Swap by swap through a nanobody designed against a 2Fe-2S ferredoxin

The target was a 2Fe-2S ferredoxin from Alteromonadaceae: MTIIKYVDAENNVTEVEAETGESIMSLAVNNMVDGIVGECGGAQACATCHCYLDNKYAKHFSEMSEMEEAMLESAPQRTETSRLSCQLMLKDDTPDIEVSLPSSQY

The starting nanobody (VHH), numbered sequentially along its chain, was: QVQLVESGGGLVRPGGSLRLSCAASGSTSYINPMGWYRQAPGKQRELVARINKKGMIEYADSVKGRFTISRDNAKNAVYLQMNSLKPEDTAVYYCNAFSSGEDPAEYWGQGTQVTVSS

Computed backbone of the complex, before any changes:
């Protein structure tokens, strides 16, 4: 059973069982996790699914596309570990993943 | 594509009740959380209540104990029973739904006015 941990800016942890074929964004929204929005539904036309992915997890996901990078330039709290969670797709062999959430998506 | 249709808004006196309904139509197989947001003039849109397919429910603190959300998964319909209405509940109420799957998308209804006034 694979667990996805969402850690908000106040260090509250929400744990959700992973579902293959969902993005980390969609899994969070389906399970009503606070702090992830998805206004564009993952179309990379907004940055409201912003999260932080520690480099140790990066190998489990696709590299950041030029479109994702461009959208992250508009993210208010972008750091070097920033990703759009709608681009982080869960697979059958994905291990337990932890993502951190910014204090605001706006 | 998903369409959300709200009904049940109106004018009511303080202490009264209203029931809002929202029905989803179209490509509804992957709809999961559904709920209600509201926006009063000059204020930000705020969550009122939401419910997912598993029956997990979240309420805004300001409505706990007065509002009850319910859902019919077979019909993809969500209902909001609003009791003990106060003037501060006056707002446009929007149905909201998220559909996951290959083409995730958020959907909004056009909104229904609720006015609580003597």

Every structure here was computed, and every effect on binding is a prediction drawn from how a model rated the interface, with nothing measured.

The first variant was R50Y, in the binder's CDR2. R50 lay against target M32 and formed a salt bridge with target D34. The calculation strongly disfavored the swap, and the starting design remained the parent. The variant could not be placed reliably on the target, so it is only an inference that a rigid, neutral ring fitted poorly where a flexible, positive side chain had been.

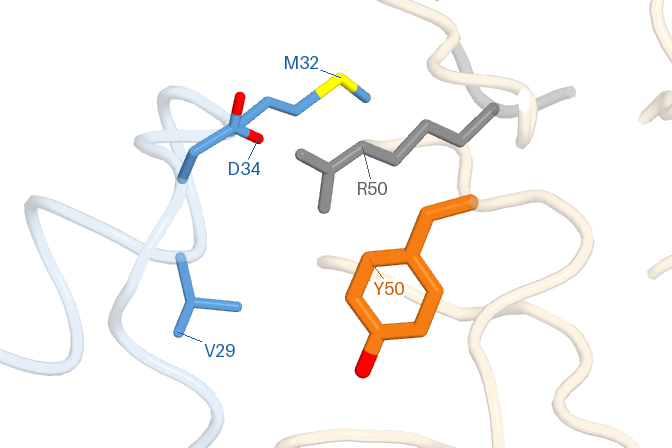
R50Y near target V29, M32 and D34, with the old side chain in gray, the new one in orange and target residues in blue. These views use one predicted model apiece and draw its polar contacts as dashes; the text goes by what most predictions agree on, which may be fewer bonds.

In CDR3, F98D replaced a ring that rested on the target's helical residues M25, S26 and V29. This was heavily disfavored. No trustworthy complex emerged, but a short, charged aspartate would be expected to cover methionine and valine poorly and to be costly to strip of water.

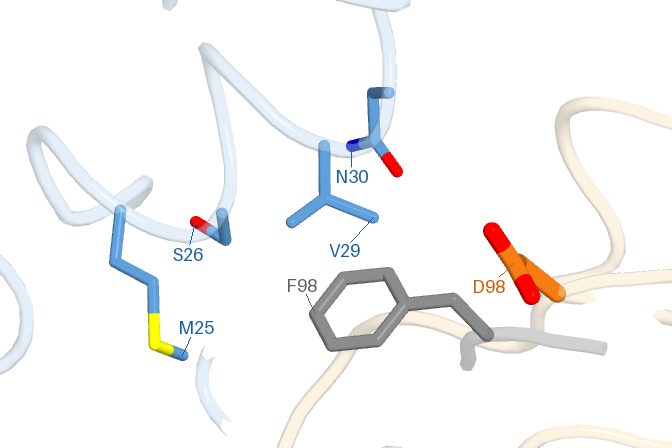
F98D beside target M25, S26, V29 and N30.

F98Y added a hydroxyl to that same ring over target M25, S26 and V29. The calculation had no real preference, so F98 stayed. The tyrosine still leaned on target S26 and V29 and hydrogen bonded to the serine, but it left target M25, and binder S100 lost its hydrogen bond to target N30. Gains and losses may have canceled.

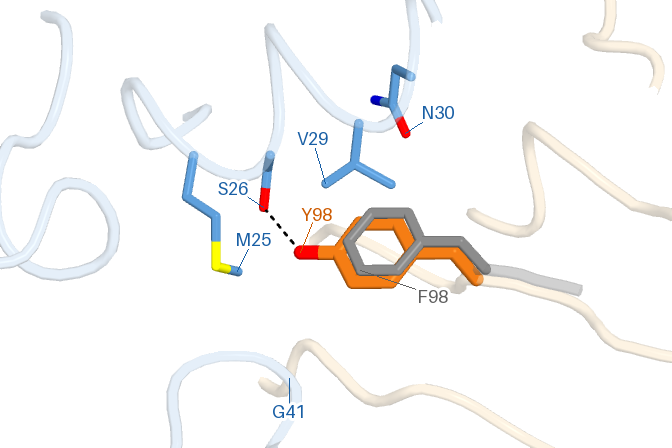
F98Y with target M25, S26, V29, N30 and G41.

Further along CDR3, E106W replaced a glutamate that only grazed target loop residues G38 and E39. It was favored by the calculation and became the parent. W106 lay against target V29 and hydrogen bonded to the backbone of target G38, probably because an indole offers both a broad nonpolar face and an NH donor. Elsewhere, binder N32 gained a hydrogen bond to the target N30 backbone and binder K54 one to target N31. Binder P33 shifted from target N30 to M32, and binder S100 lost its bond to target N30.

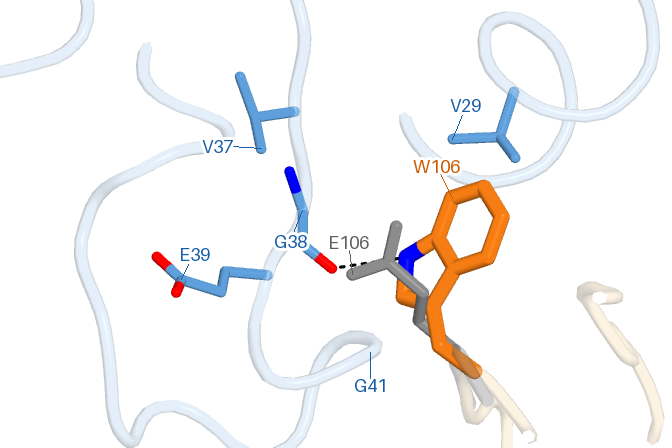
E106W among target V29, V37, G38, E39 and G41.

P33E changed the CDR1 proline, which now sat against target V29 and M32. The variant was disfavored. E33 hardly reached either residue, and the hydrogen bonds from binder N32 and K54 disappeared. New polar contacts elsewhere, including a salt bridge from binder R50 to target D34, apparently could not make up for placing a charge beside two nonpolar side chains.

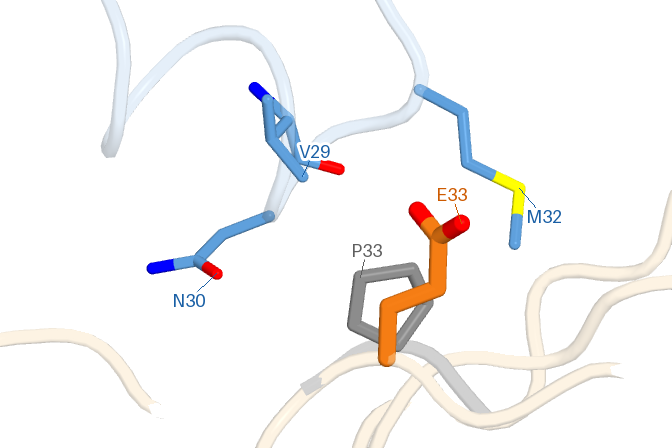
P33E next to target V29, N30 and M32.

N52G removed a CDR2 side chain that hydrogen bonded to the target N30 backbone and touched target M32. The calculation disfavored it. Glycine made only glancing contact with target M32, and binder K54 lost its bond to target N31, suggesting that the asparagine helped hold CDR2 against the end of the target helix.

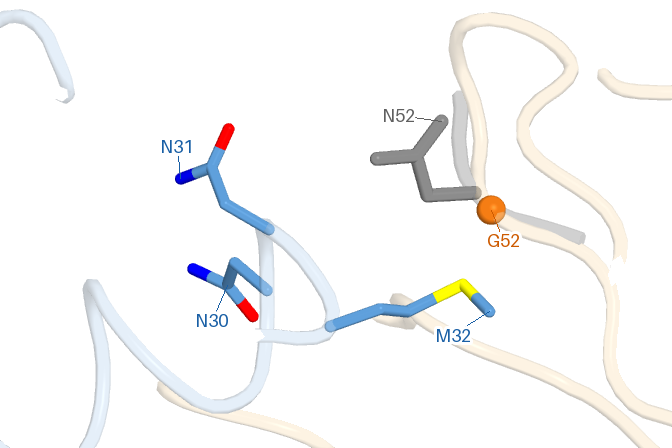
N52G with target N30, N31 and M32.

The next variant combined P33I with N52G, changing both the proline on target V29 and M32 and the asparagine bonded to the target N30 backbone. Together they were strongly disfavored, with no dependable placement to inspect. Since the pair fared worse than N52G alone, the branched isoleucine may have added a problem of fit, though it was never tried by itself.

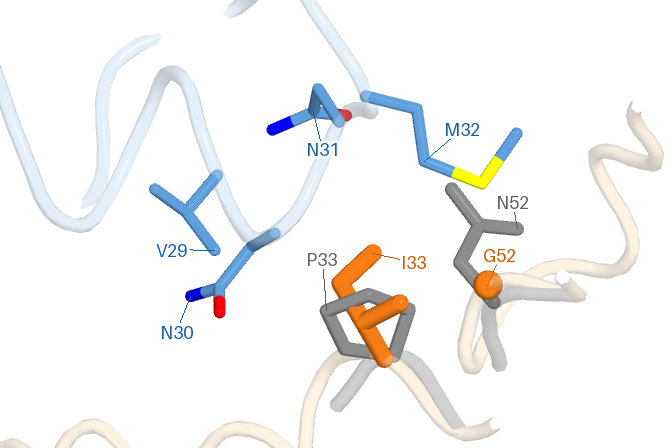
P33I and N52G laid onto the parent's pose, with target V29, N30, N31 and M32.

I57T altered a CDR2 residue that just brushed target M32. The calculation was indifferent, and the swap was not kept. Threonine brushed the same methionine, as might be expected at a position on the fringe of the interface.

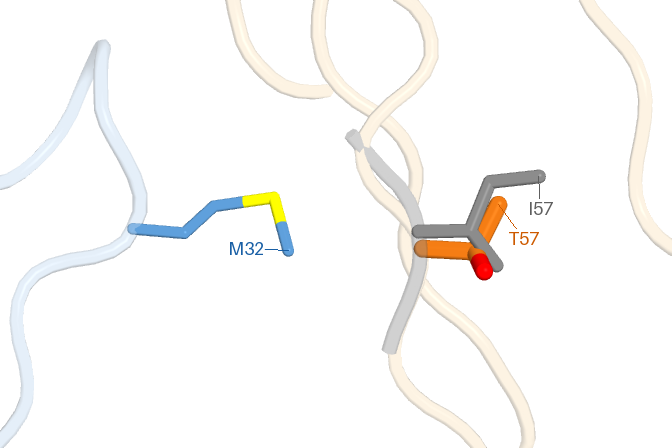
I57T near target M32.

S100D and W106D came together in CDR3. S100 had hydrogen bonded to target E22, while W106 spanned target V29 and the G38 backbone. This variant was disfavored by a wide margin. D100 hydrogen bonded to target S26 and N30 but brought its negative charge close to target E22, and D106 scarcely reached target G38 and E39. Repulsion and the missing indole were both plausible causes, which this variant could not separate.

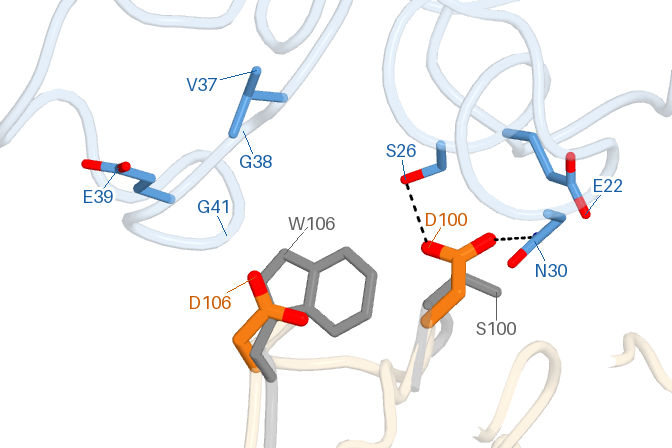
S100D and W106D with target E22, S26, N30, V37, G38, E39 and G41.

K54R and M56I were paired in CDR2, where K54 hydrogen bonded to target N31 and M56 lightly touched target N31 and M32. They were neither favored nor disfavored, and the parent stood. I56 settled against target M32 while R54 gave up the hydrogen bond, which may have been an even trade.

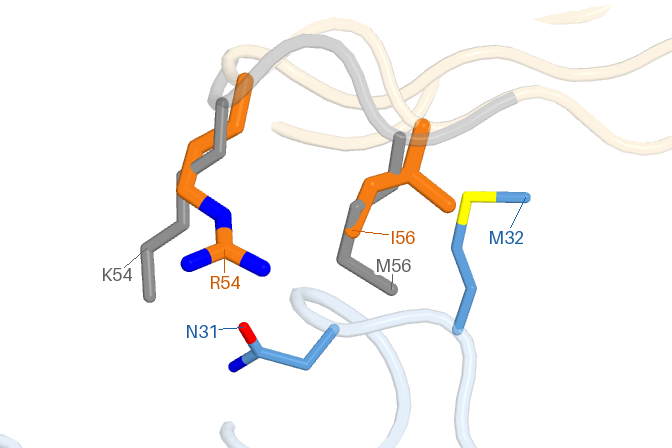
K54R and M56I beside target N31 and M32.

In CDR1, N32D was joined with P33N. N32 had rested on target N30 and bonded to its backbone, and P33 had covered target V29 and M32. The calculation disfavored the pair. D32 stayed against target N30 without the hydrogen bond, and N33 bonded to the target V29 backbone in place of the proline's nonpolar contacts. As with P33E, a polar residue at 33 was a likely suspect, although either swap could have contributed.

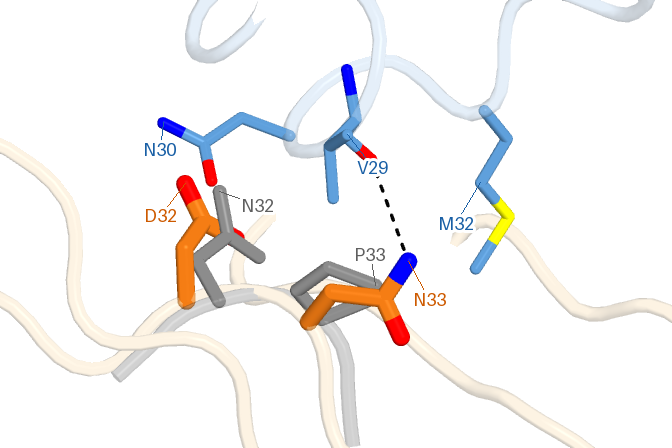
N32D and P33N with target V29, N30 and M32.

P33L put leucine in place of the proline on target V29 and M32. The calculation favored it, giving a new parent with both L33 and W106. Leucine touched the same target residues, and binder S100 regained its hydrogen bond to target N30 while binder N32 and K54 lost theirs. The contacts alone did not explain the gain. Leucine may have filled the nonpolar patch more fully, with a shape that suited it better than isoleucine's.

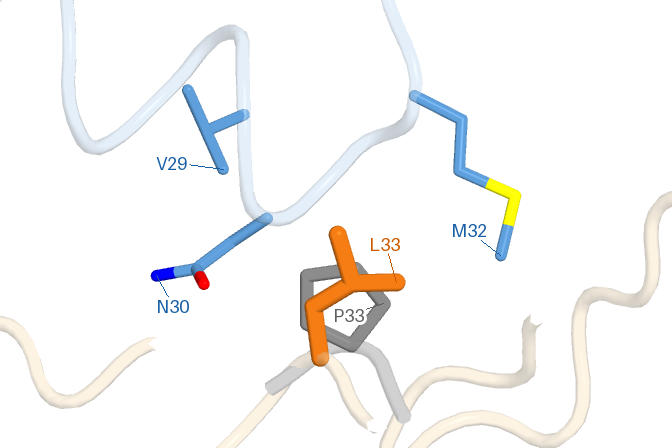
P33L alongside target V29, N30 and M32.

M56R replaced a CDR2 methionine that, in this parent, lay against target M32. The result was essentially level, so M56 remained. Arginine kept that contact and added a hydrogen bond to the target N31 backbone, while binder E58 also met target M32. Arginine's long stem probably stood in for methionine, with the extra bond worth little.

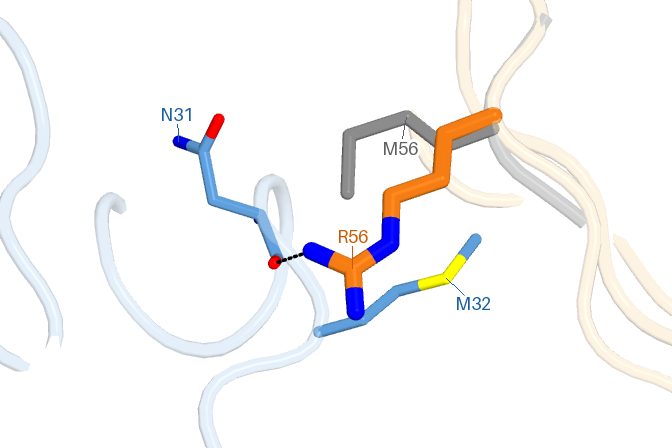
M56R near target N31 and M32.

W106D was then made alone, taking the indole away from target V29 and the G38 backbone. It was disfavored by the calculation. Aspartate only skimmed target G38, and new contacts from binder F98 to target N30 and binder P104 to target M25 did not compensate. Both acids tried here had failed to reach the valine. The milder loss than with the double aspartate hinted that S100D had carried its own cost, though the parents differed.

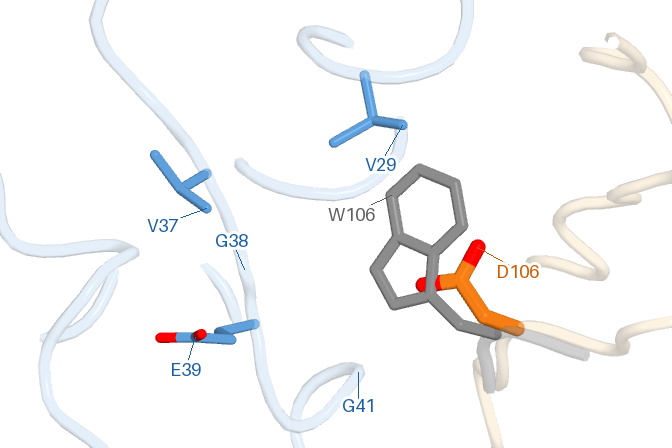
W106D with target V29, V37, G38, E39 and G41.

N32D was also tried singly, at a CDR1 position that now simply rested on target N30. The calculation leaned neither way, and the parent was retained. D32 held that contact, and binder K54 regained its bond to target N31. This pointed toward P33N as the trouble in the earlier pair, again allowing for a different parent.

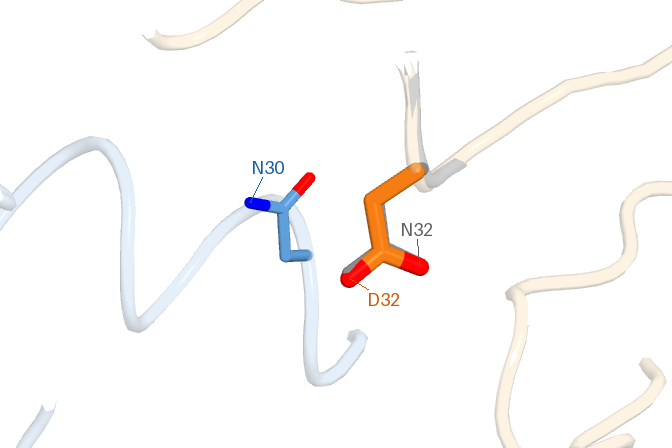
N32D beside target N30.

N52Q lengthened the CDR2 amide that bonded to the target N30 backbone and touched target M32. The calculation disfavored it sharply. Glutamine still made the hydrogen bond but lost the methionine contact, a small visible change for so large a drop. Taken with N52G, it suggested that this site needed asparagine's particular length.

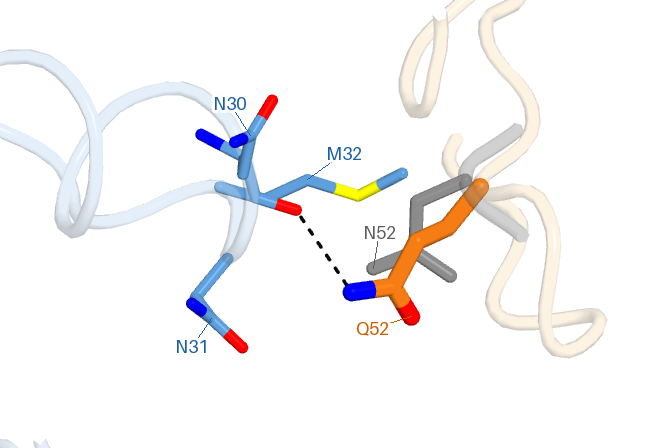
N52Q among target N30, N31 and M32.

F98R exchanged the CDR3 ring on target M25, S26 and V29 for arginine. It was strongly disfavored. R98 touched target S26 and V29 and hydrogen bonded to the serine, but missed target M25, while binder L33 and N52 both came off target M32. Tyrosine had made similar local contacts without penalty, so the charge, the missing ring or the disturbance around target M32 were likelier causes.

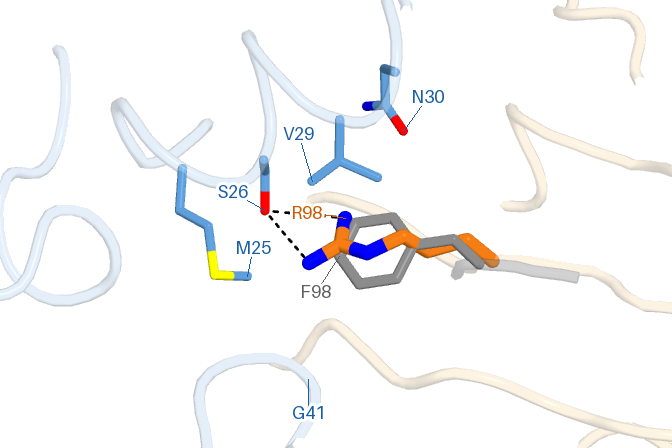
F98R with target M25, S26, V29, N30 and G41.

R50K and F98Y were made together. In this parent R50 touched target M32 without a salt bridge, and F98 covered target M25, S26 and V29. The pair was favored by the calculation and carried forward. K50 stayed on target M32, while Y98 kept the phenylalanine's contacts and reached target G41, hydrogen bonding to its backbone. The binder L33 backbone gained a bond to target N30 as binder S100 lost one. The reach to target G41 was an appealing explanation, but F98Y had been neutral in the starting design and R50K was never tested alone, so neither could take the credit.

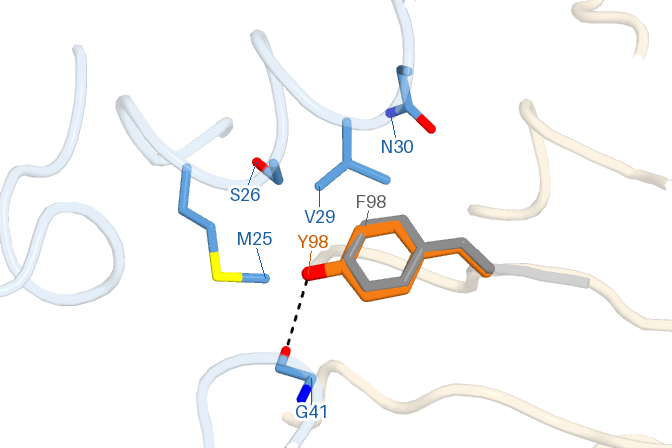
F98Y amid target M25, S26, V29, N30 and G41.

Y98R replaced the tyrosine that now stretched across target M25, S26, V29 and G41. The calculation heavily disfavored it. Arginine hydrogen bonded to target S26 and the G41 backbone but lost target M25 and V29, and binder L33 lost its hold on target N30 and M32. Hydrogen bonds seemed a poor substitute for an aromatic ring on this helix.

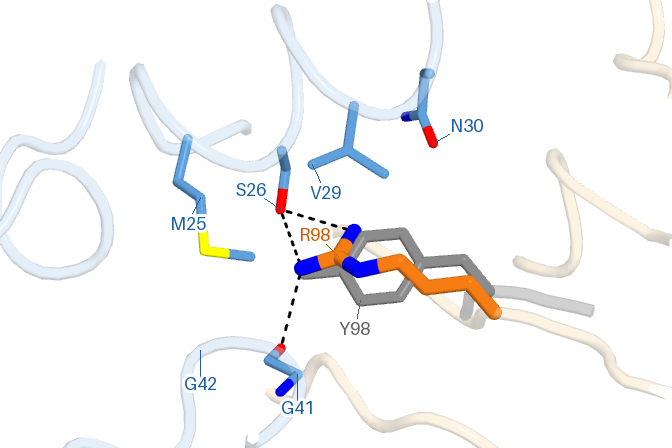
Y98R with target M25, S26, V29, N30, G41 and G42.

The best design overall carried P33L, R50K, F98Y and E106W, and the calculation strongly favored it over the start, with a confidently predicted interface: QVQLVESGGGLVRPGGSLRLSCAASGSTSYINLMGWYRQAPGKQRELVAKINKKGMIEYADSVKGRFTISRDNAKNAVYLQMNSLKPEDTAVYYCNAYSSGEDPAWYWGQGTQVTVSS

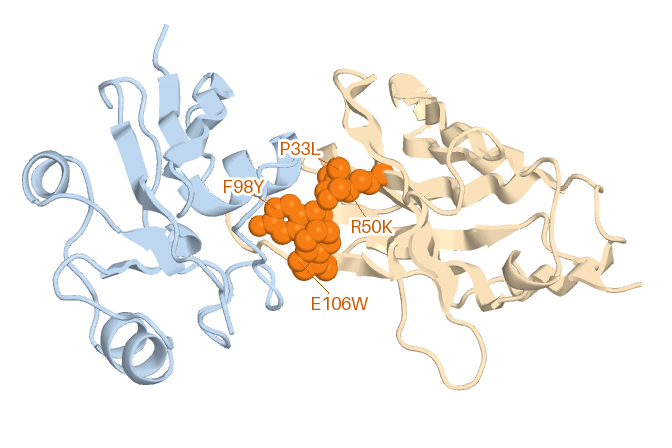
The whole final complex, with the target in pale blue, the binder in pale orange and side chains that differ from the start as orange spheres.

The predictions favored a binder that covered the nonpolar patch of target M25, V29 and M32 and hydrogen bonded to the backbone around it. In CDR3 that meant an aromatic ring at binder position 98, with tyrosine able to reach target G41, and tryptophan at binder position 106, linking target V29 to the G38 backbone. CDR1 did best with leucine at 33. CDR2 did best with asparagine at 52, bonded to the target N30 backbone, and lysine or arginine at binder position 50, against target M32. A salt bridge to target D34 was not required, and binder positions 32, 54, 56 and 57 each tolerated change.

The calculation argued against charged side chains at binder positions 33 and 98, an acid at 106, tyrosine at 50, and shortening or lengthening 52. Asparagine or isoleucine at binder position 33, and an acid at binder position 100 beside target E22, also looked risky, though each was seen only in a pair. Extra hydrogen bonds were not predicted to rescue binding once nonpolar coverage had been lost.